# Side-chain edits at the interface of a minibinder and an acyltransferase

The target is an acyltransferase from Coriobacteriia, possibly a single domain of it.

Target sequence: MNKIAKALKWGASALRVAKMCVVAGNWFKIASDKPLYLGKGARVILDEGASLSIGAGVYLSPECFVQVTKGATLVLEDGVYMNEGCRVTAVQSALIGANTLFGPNVQIYDRDHEFDCRGVSSKLTYAPVSIGQHCCLCANAVVKRGSSIACRPLVSENPVVTCDLTESGALYAGAPARLV

Starting binder sequence: MKPSLYKEDGKLIMELSNYDYEDDVYWELKGVYEGGKITFSVELSNDDFDEDEILDRYKNFIEYNIKDALKR

Here is the predicted structure of the unmutated complex.
């Protein structure tokens, strides 16, 4: 990417971030020492009373979706990278640790519905999501409520990020990611 | 984004690769640990892309994971 194209790309991001800061008001905290990148079509939605903290150098690729609902808390620590089309929804609380990398279309949820023999219940269940530092979540990974992940690459025949996993049905896909 | 960590010829090697749709570039960052040092190299599908941008963003991820693997 030549210098002109890079400046245009980051200039467009700066305008998107400025617009978001105006709309979000006091509910939105950004570190100032490395600018946030906000890709084309990326959306950040803050409901009343939501708390969003974005660390230095966070990168939200195009079409990412971040939603923090009423009274919920989301923390994206320094250097978090979300690839294209990732979705993070915080209904209670979620934390994504520093320098954690997402593949495309990774989804993070801190809620789920209860099930019974008649199908999906109207009752929602919540548990915090905590993702450690220096993790890599492979493409299309799904992290469900109650998950606690500390990722470190391990030597294997297939390149994988291995995480500590909850047994509560969290989904974490990618070769050879473990949560399916 | 695809990580790989392995040993080859007594060297601990970590690779990280990604296709960036926005910039239409495939890149590969490699960190090789040997003799107490980590040496980095970048491969790009597009000569116009700035390899220092990749290094600045991702080398700490590789350094951390290599150092953590050495503790095991």
């Amino acid at each position: 990417m030549n210098k002109i194209a890079k400046a245009l790309k980051w200039g467009a991001s700066a305008l998107r971030v400025a617009k978001m800061c105006v709309v979000a008001g006091n509910w939105f905290k950004i570190a100032s020492d490395k600018p946030l990148y906000l890709g084309k079509g990326a959306r950040v939605i803050l409901d009343e009373g939501a708390s969003l903290s974005i660390g230095a150098g966070v990168y939200l690729s195009p079409e990412c979706f971040v939603q923090v609902t009423k009274g919920a808390t989301l923390v994206l620590e320094d250097g978090v990278y979300m690839n294209e089309g990732c979705r993070v929804t915080a209904v209670q609380s979620a934390l994504i640790g520093a320098n954690t990398l997402f593949g495309p279309n990774v989804q993070i949820y801190d809620r789920d519905h209860e099930f019974d023999c008649r199908g999906v219940s109207s009752k929602l269940t919540y548990a915090p999501v905590s993702i450690g530092q220096h993790c890599c979540l492979c493409a299309n990974a799904v992290v469900k409520r109650g998950s606690s992940i500390a990722c470190r690459p391990l030597v294997s025949e297939n390149p994988v990020v291995t995480c500590d996993l909850t047994e509560s049905g969290a989904l974490y896909a990618g070769a050879p990611a473990r949560l399916v | 984004m695809k990580p790989s960590l392995y040993k080859e010829d007594g060297k601990l090697i970590m690779e990280l690769s990604n296709y960036d749709y926005e910039d239409d570039v495939y890149w590969e960052l490699k960190g090789v640990y040997e003799g107490g040092k980590i040496t980095f190299s970048v491969e790009l599908s597009n000569d116009d892309f700035d390899e220092d941008e990749i290094l600045d963003r991702y080398k700490n991820f590789i350094e951390y994971n290599i150092k953590d693997a050495l503790k095991r």

All structures and outcomes described here come from computation, and no affinity has been measured.

## The first strand and the helix

The first variant, P3K+Y58E, uses the starting design as its parent. The binder's P3, on strand 1, rests against the target's C136, and its Y58, on the helix, lies against the target's Y81 and L101. If these edits are made, the binder is predicted to bind far worse. No reliable complex emerges. Both edits put charges against largely nonpolar surface, a likely cost, although their shares cannot be separated.

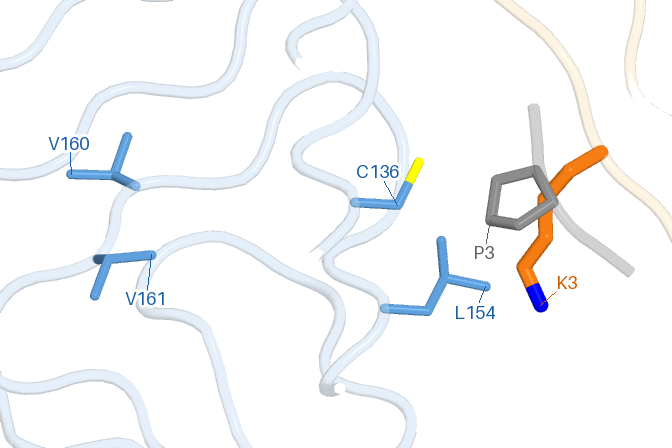
P3K beside the target's C136, L154, V160 and V161, with the old side chain gray, the new one orange and target residues blue. Throughout, dashed lines are the polar contacts of just the one model drawn; a bond that most other predictions lack is treated as absent in the text.

In Y21H+N65E, the binder's loop residue Y21 starts against the target's E84, while N65, on the helix, hydrogen-bonds to the backbone of the target's H134. The variant's predicted affinity sinks below the parent's. H21 stays against E84 and adds a hydrogen bond to it, whereas E65 loses the backbone bond and leans on the target's P153. That loss may matter, since glutamate lacks the hydrogen-bond donor of asparagine.

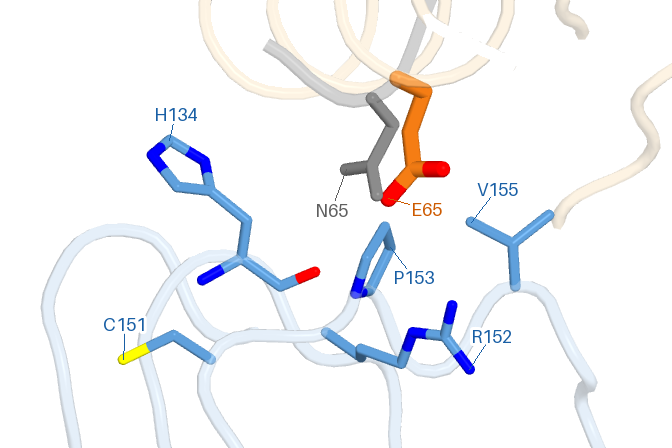
N65E near the target's H134, R152 and P153.

D9N+E43K+Y58F alters two binder residues with no steady target contact, D9 in a loop and E43 on strand 4, and removes the hydroxyl from the ring that meets the target's Y81 and L101. Put simply, the combination is expected to make the binder stick much less tightly. Its placement on the target becomes uncertain, which the original contacts do not explain.

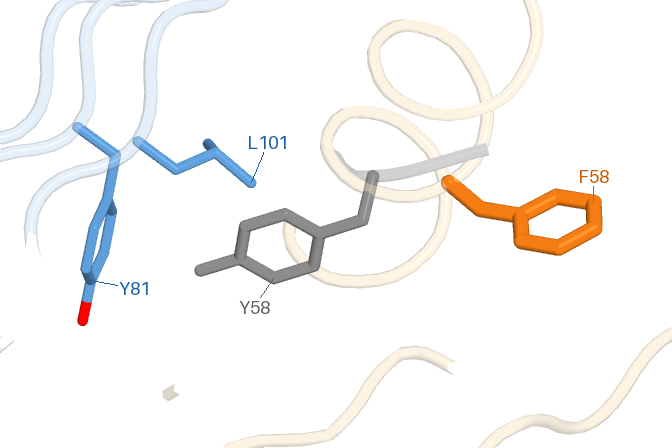
Y58F with the target's Y81 and L101, the variant overlaid on the parent's pose.

D9N+E34D+Y58F repeats two of those edits and shortens the binder's E34, a strand 3 residue that also lacks steady contact. Only Y58 touches the target, at Y81 and L101. In terms of predicted binding, this is a large step backward from the parent. Again no dependable complex forms. The two variants share both D9N and Y58F, so neither edit is singled out.

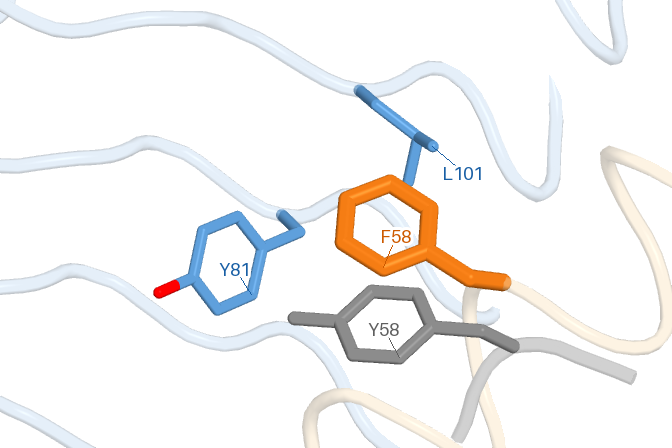
Y58F alongside the target's Y81 and L101.

## The nonpolar patch and its neighbours

M1Y+F49L+F61Y edits three binder side chains. M1 lies across the target's Y81, L101 and C136, the loop residue F49 touches the target's own M1, and F61, on the helix, covers the target's L101, H134, C135 and C136. Benchmarked against the parent, the variant ranks far lower for predicted binding. The model cannot place it with confidence. Two tyrosines may crowd the patch around L101 and C136, while leucine offers less surface than F49.

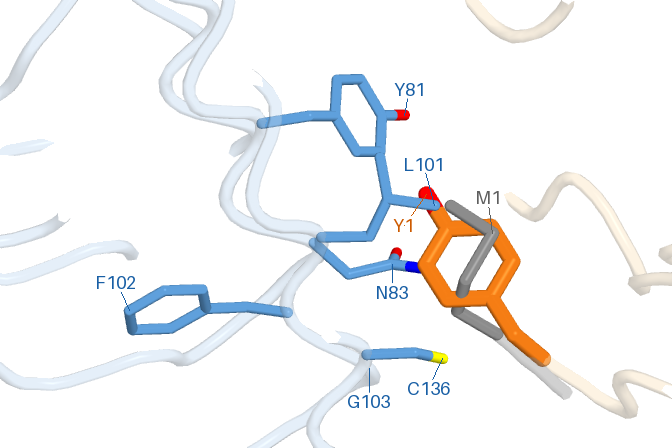
M1Y near the target's Y81, L101 and C136.

In N18L+F49I+R72Y, the binder's N18, on strand 2, begins hydrogen-bonded to the target's N83. F49 touches the target's M1, and the terminal R72 sits near the like-charged target residue R152. With these edits in place, the target is predicted to be engaged less well than by the parent. L18 only grazes Y81 and N83, I49 scarcely reaches M1, and Y72 finds no steady partner. Any relief of repulsion seems outweighed by the lost hydrogen bond and packing.

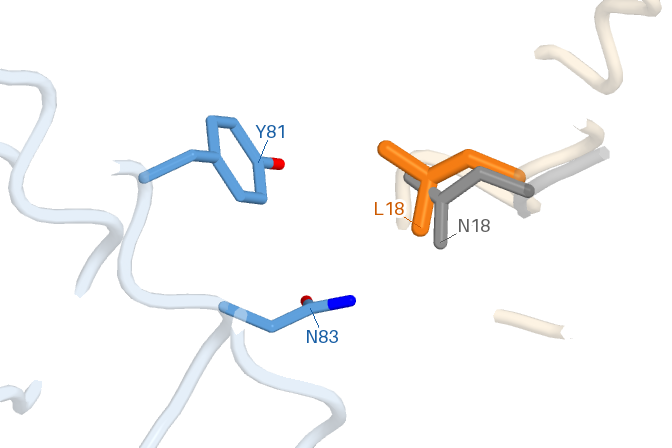
N18L beside the target's Y81 and N83.

L5F+N18F+F49V enlarges the binder's L5, which meets the target's V155 from strand 1. It also replaces N18, the partner of the target's N83, and shrinks F49 beside the target's M1. If these edits are made, the binder is expected to bind much more weakly. No credible arrangement is found. Phenylalanine cannot reproduce the amide's hydrogen bond and valine has little reach, but the cause remains unresolved.

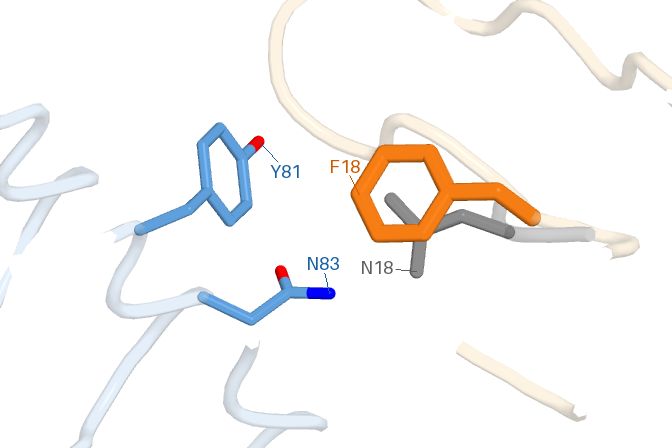
N18F with the target's Y81 and N83.

M1D+D23E places an acid where the binder's M1 meets the target's Y81, L101 and C136. It also lengthens the binder's loop residue D23, which touches the target's M1 and forms a salt bridge with the target's K9. The variant's computed affinity falls below the parent's.

E23 keeps the salt bridge, but D1 has no lasting contact, and the binder's L16 and N18 lose the target's L101 and N83, respectively. Strand 1 gains contacts with the target's S156, N158 and V160, apparently without compensating. Methionine probably helps seat the binder on a patch that suits a carboxylate poorly.

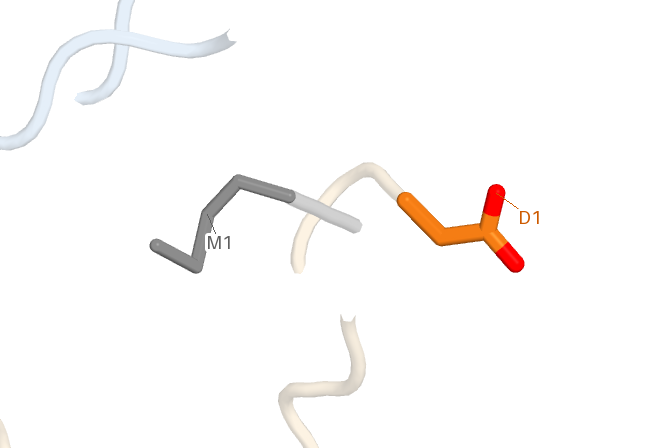
M1D, with the old binder overlaid on the new pose and no target residue close enough to draw.

## The loops and the aromatic face of the helix

E22D+F49L shortens the binder's E22, a loop residue that hydrogen-bonds to the target's Y37, lies against Y37 and P62, and makes a backbone hydrogen bond to E84. F49 again starts against the target's M1. Put simply, the pair is predicted to loosen binding.

D22 retains Y37 and P62 and adds the target's K9 and a hydrogen bond to Y59, but loses the bond to E84. L49 no longer holds the target's M1. The binder's N18 gains a hydrogen bond to the target's Y81, while the binder's R57 loses contact with that ring. The shorter side chains may shift how the binder sits.

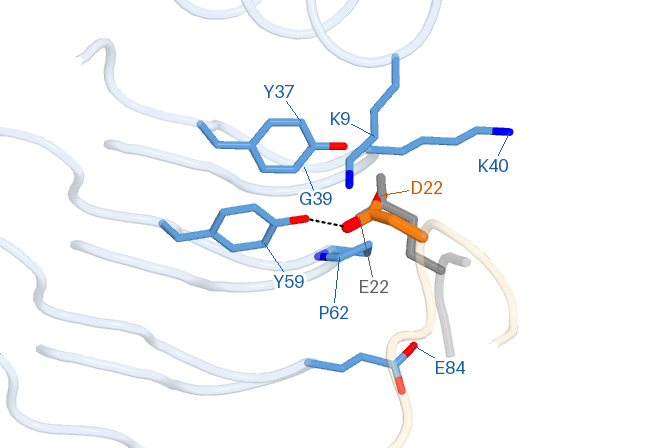
E22D among the target's K9, Y37, Y59, P62 and E84.

Y21H+Y58F combines two edits seen separately, at the binder's Y21 against the target's E84 and its Y58 against the target's Y81 and L101. In terms of predicted binding, this is an improvement over the parent, and the variant takes its place.

Both new residues keep the same partners, so the contacts do not explain the gain. Phenylalanine may suit the nonpolar surface by sparing a hydroxyl from burial, and histidine is a compact polar neighbour for an acid. Neither earns the credit alone, though their earlier losses evidently depended on the accompanying edits.

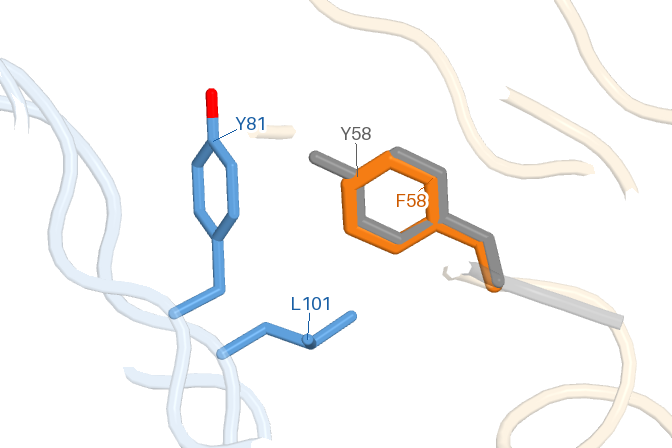
Y58F against the target's Y81 and L101.

On this parent, E22D+F49M revisits the binder's E22, bonded to the target's Y37 and touching P62, and its F49, against the target's M1. Compared with the parent, the variant ranks far lower for predicted binding. Its position on the target is unresolved. Flexible methionine may be a poor substitute for a flat ring, but E22D could equally be responsible.

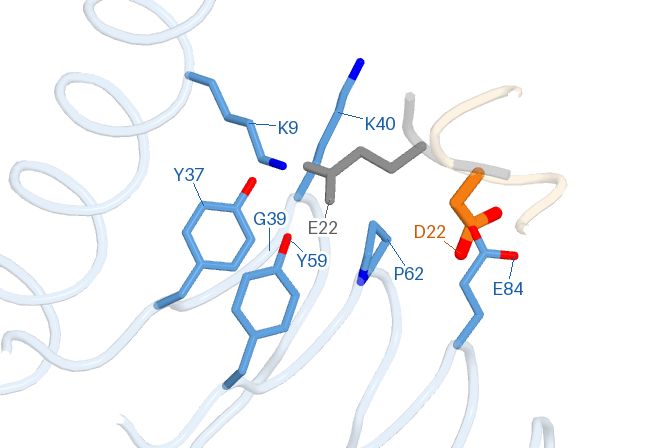
E22D near the target's Y37, Y59 and P62, the variant overlaid on the parent's pose.

H21E+F58Y+F61M replaces the binder's H21 beside the target's E84, restores the hydroxyl to F58 beside Y81 and L101, and removes the F61 ring spanning L101 and H134 to C136. With these edits in place, modelled engagement of the target is far worse than the parent's.

E21 sets a negative charge beside E84, Y58 touches only L101, and M61 keeps only H134. The binder's M1 also leaves the target's Y81, and its R57 loses a hydrogen bond to the backbone of the target's G57. Repulsion and thinner coverage of the patch probably both contribute.

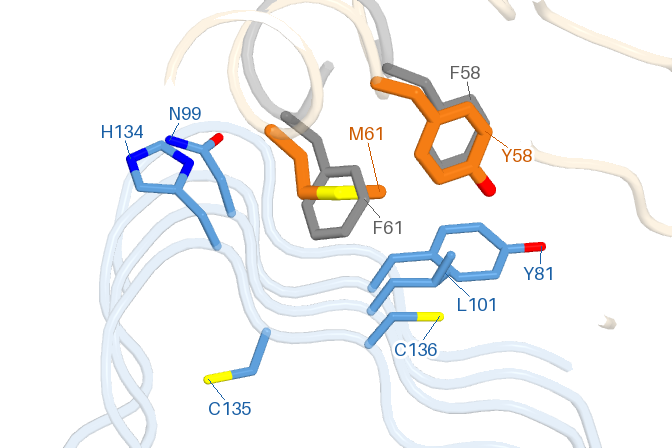
F61M and F58Y with the target's Y81, L101, H134, C135 and C136.

## The outer surface and the edges of the interface

D9N+E34D+E43K edits a loop and strands 3 and 4 of the binder, at residues with no steady target contact. If these edits are made, the binder is predicted to bind better, and this variant becomes the parent.

The new residues likewise stay clear of the target. Elsewhere, the binder's P3 gains a backbone-to-backbone hydrogen bond with the target's T162, and its D23 settles against the target's K9. The effect is presumably indirect, perhaps through reduced negative charge or a small change in the fold. All three edits appeared earlier in losing variants, which underlines the importance of context.

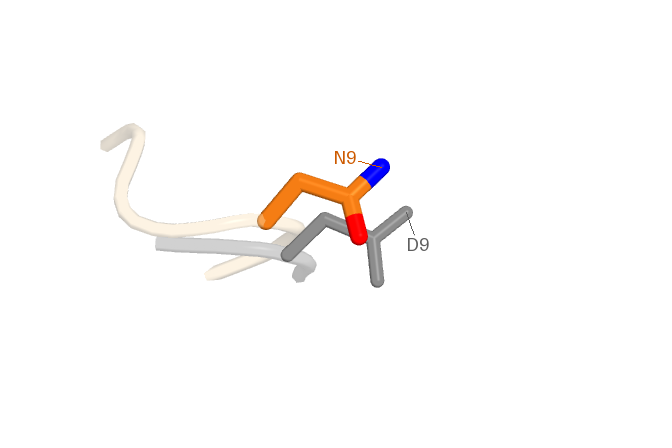
D9N, with no target residue near enough to draw.

In L5T+N60T+N65S, the binder's L5 now starts against the target's P153 and V155, its backbone bonded to that of S156. On the helix, N60 brushes the target's N99 and H134, while N65 bonds to the H134 backbone and touches P153. The variant's predicted affinity drops far below the parent's. No trustworthy complex is obtained. Threonine offers less nonpolar surface than leucine and serine less reach than asparagine, so both contacts around P153 may weaken together.

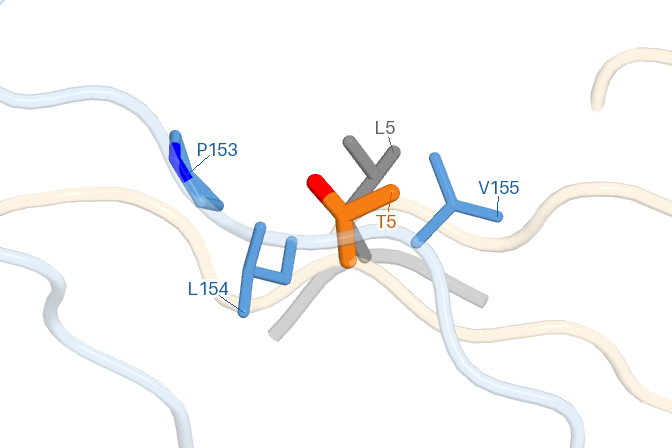
L5T beside the target's P153, L154 and V155, the variant overlaid on the parent's pose.

M1F+R57K+Y64K replaces the binder's M1, on the target's Y81, L101 and C136, and two helix residues. R57 bonds to the backbone of the target's G57 and lies along Y59 and Y81, and Y64 rests on the target's H134. Put simply, these edits are expected to make the binder stick far less tightly. The model finds no secure placement. Phenylalanine may fit less readily than flexible methionine, and lysine lacks the flat faces of arginine and tyrosine.

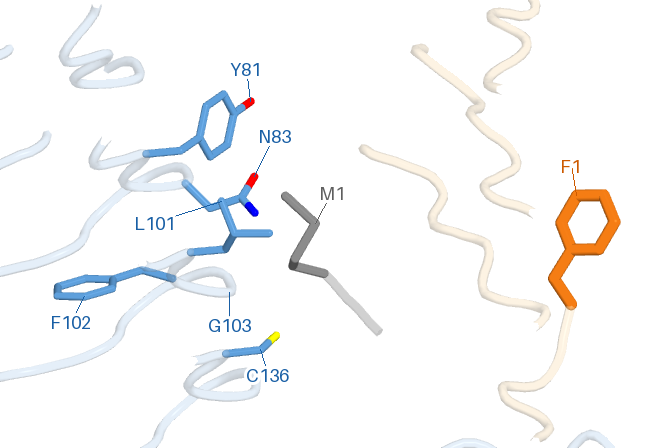
M1F near the target's Y81, L101 and C136, the variant overlaid on the parent's pose.

## What the target wants from a binder

The best design carries D9N+Y21H+E34D+E43K+Y58F. Its modelled interface is confident, and it is predicted to bind far better than the starting design.

Final binder sequence: MKPSLYKENGKLIMELSNYDHEDDVYWELKGVYDGGKITFSVKLSNDDFDEDEILDRFKNFIEYNIKDALKR

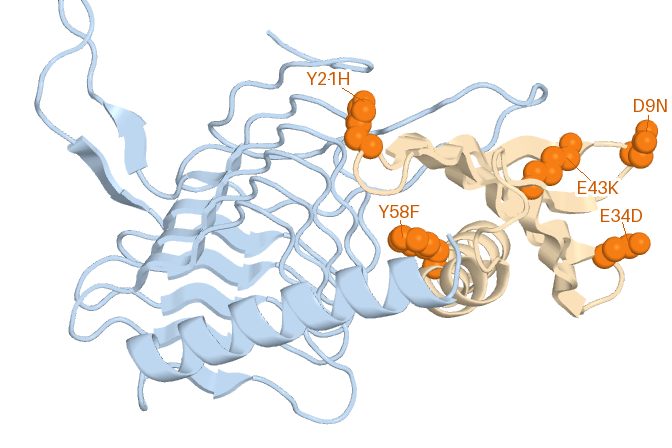
The final complex, with the target pale blue, the binder pale orange and side chains that differ from the start as orange spheres.

Because every variant combines edits, preferences at single positions remain inferences. The predictions favor nonpolar coverage of the target's Y81, L101 and H134 to C136, supplied by the binder's flexible M1, its P3 and L16, and the rings of F58, F61 and Y64. Strand 1 pairs its backbone with the target's S156 and T162, with leucine at binder position 5 against P153 and V155.

Around this core, the predictions favor the binder's N18 and N65 as amide partners for the target's N83 and H134 backbone, and its R57 for the target's G57 backbone, Y59 and Y81. In the binder's loops, they favor H21 beside the target's E84, E22 reaching Y37, the acids D23 and D50 opposite K9 and K6, and phenylalanine at position 49 against the target's M1.

They disfavor charges on the nonpolar patch, aromatic rings at binder position 1, an added acid beside E84, nonpolar replacements for N18, and smaller side chains at binder positions 22, 49 and 61. Edits away from the interface can help, but their predicted value depends on the rest of the sequence.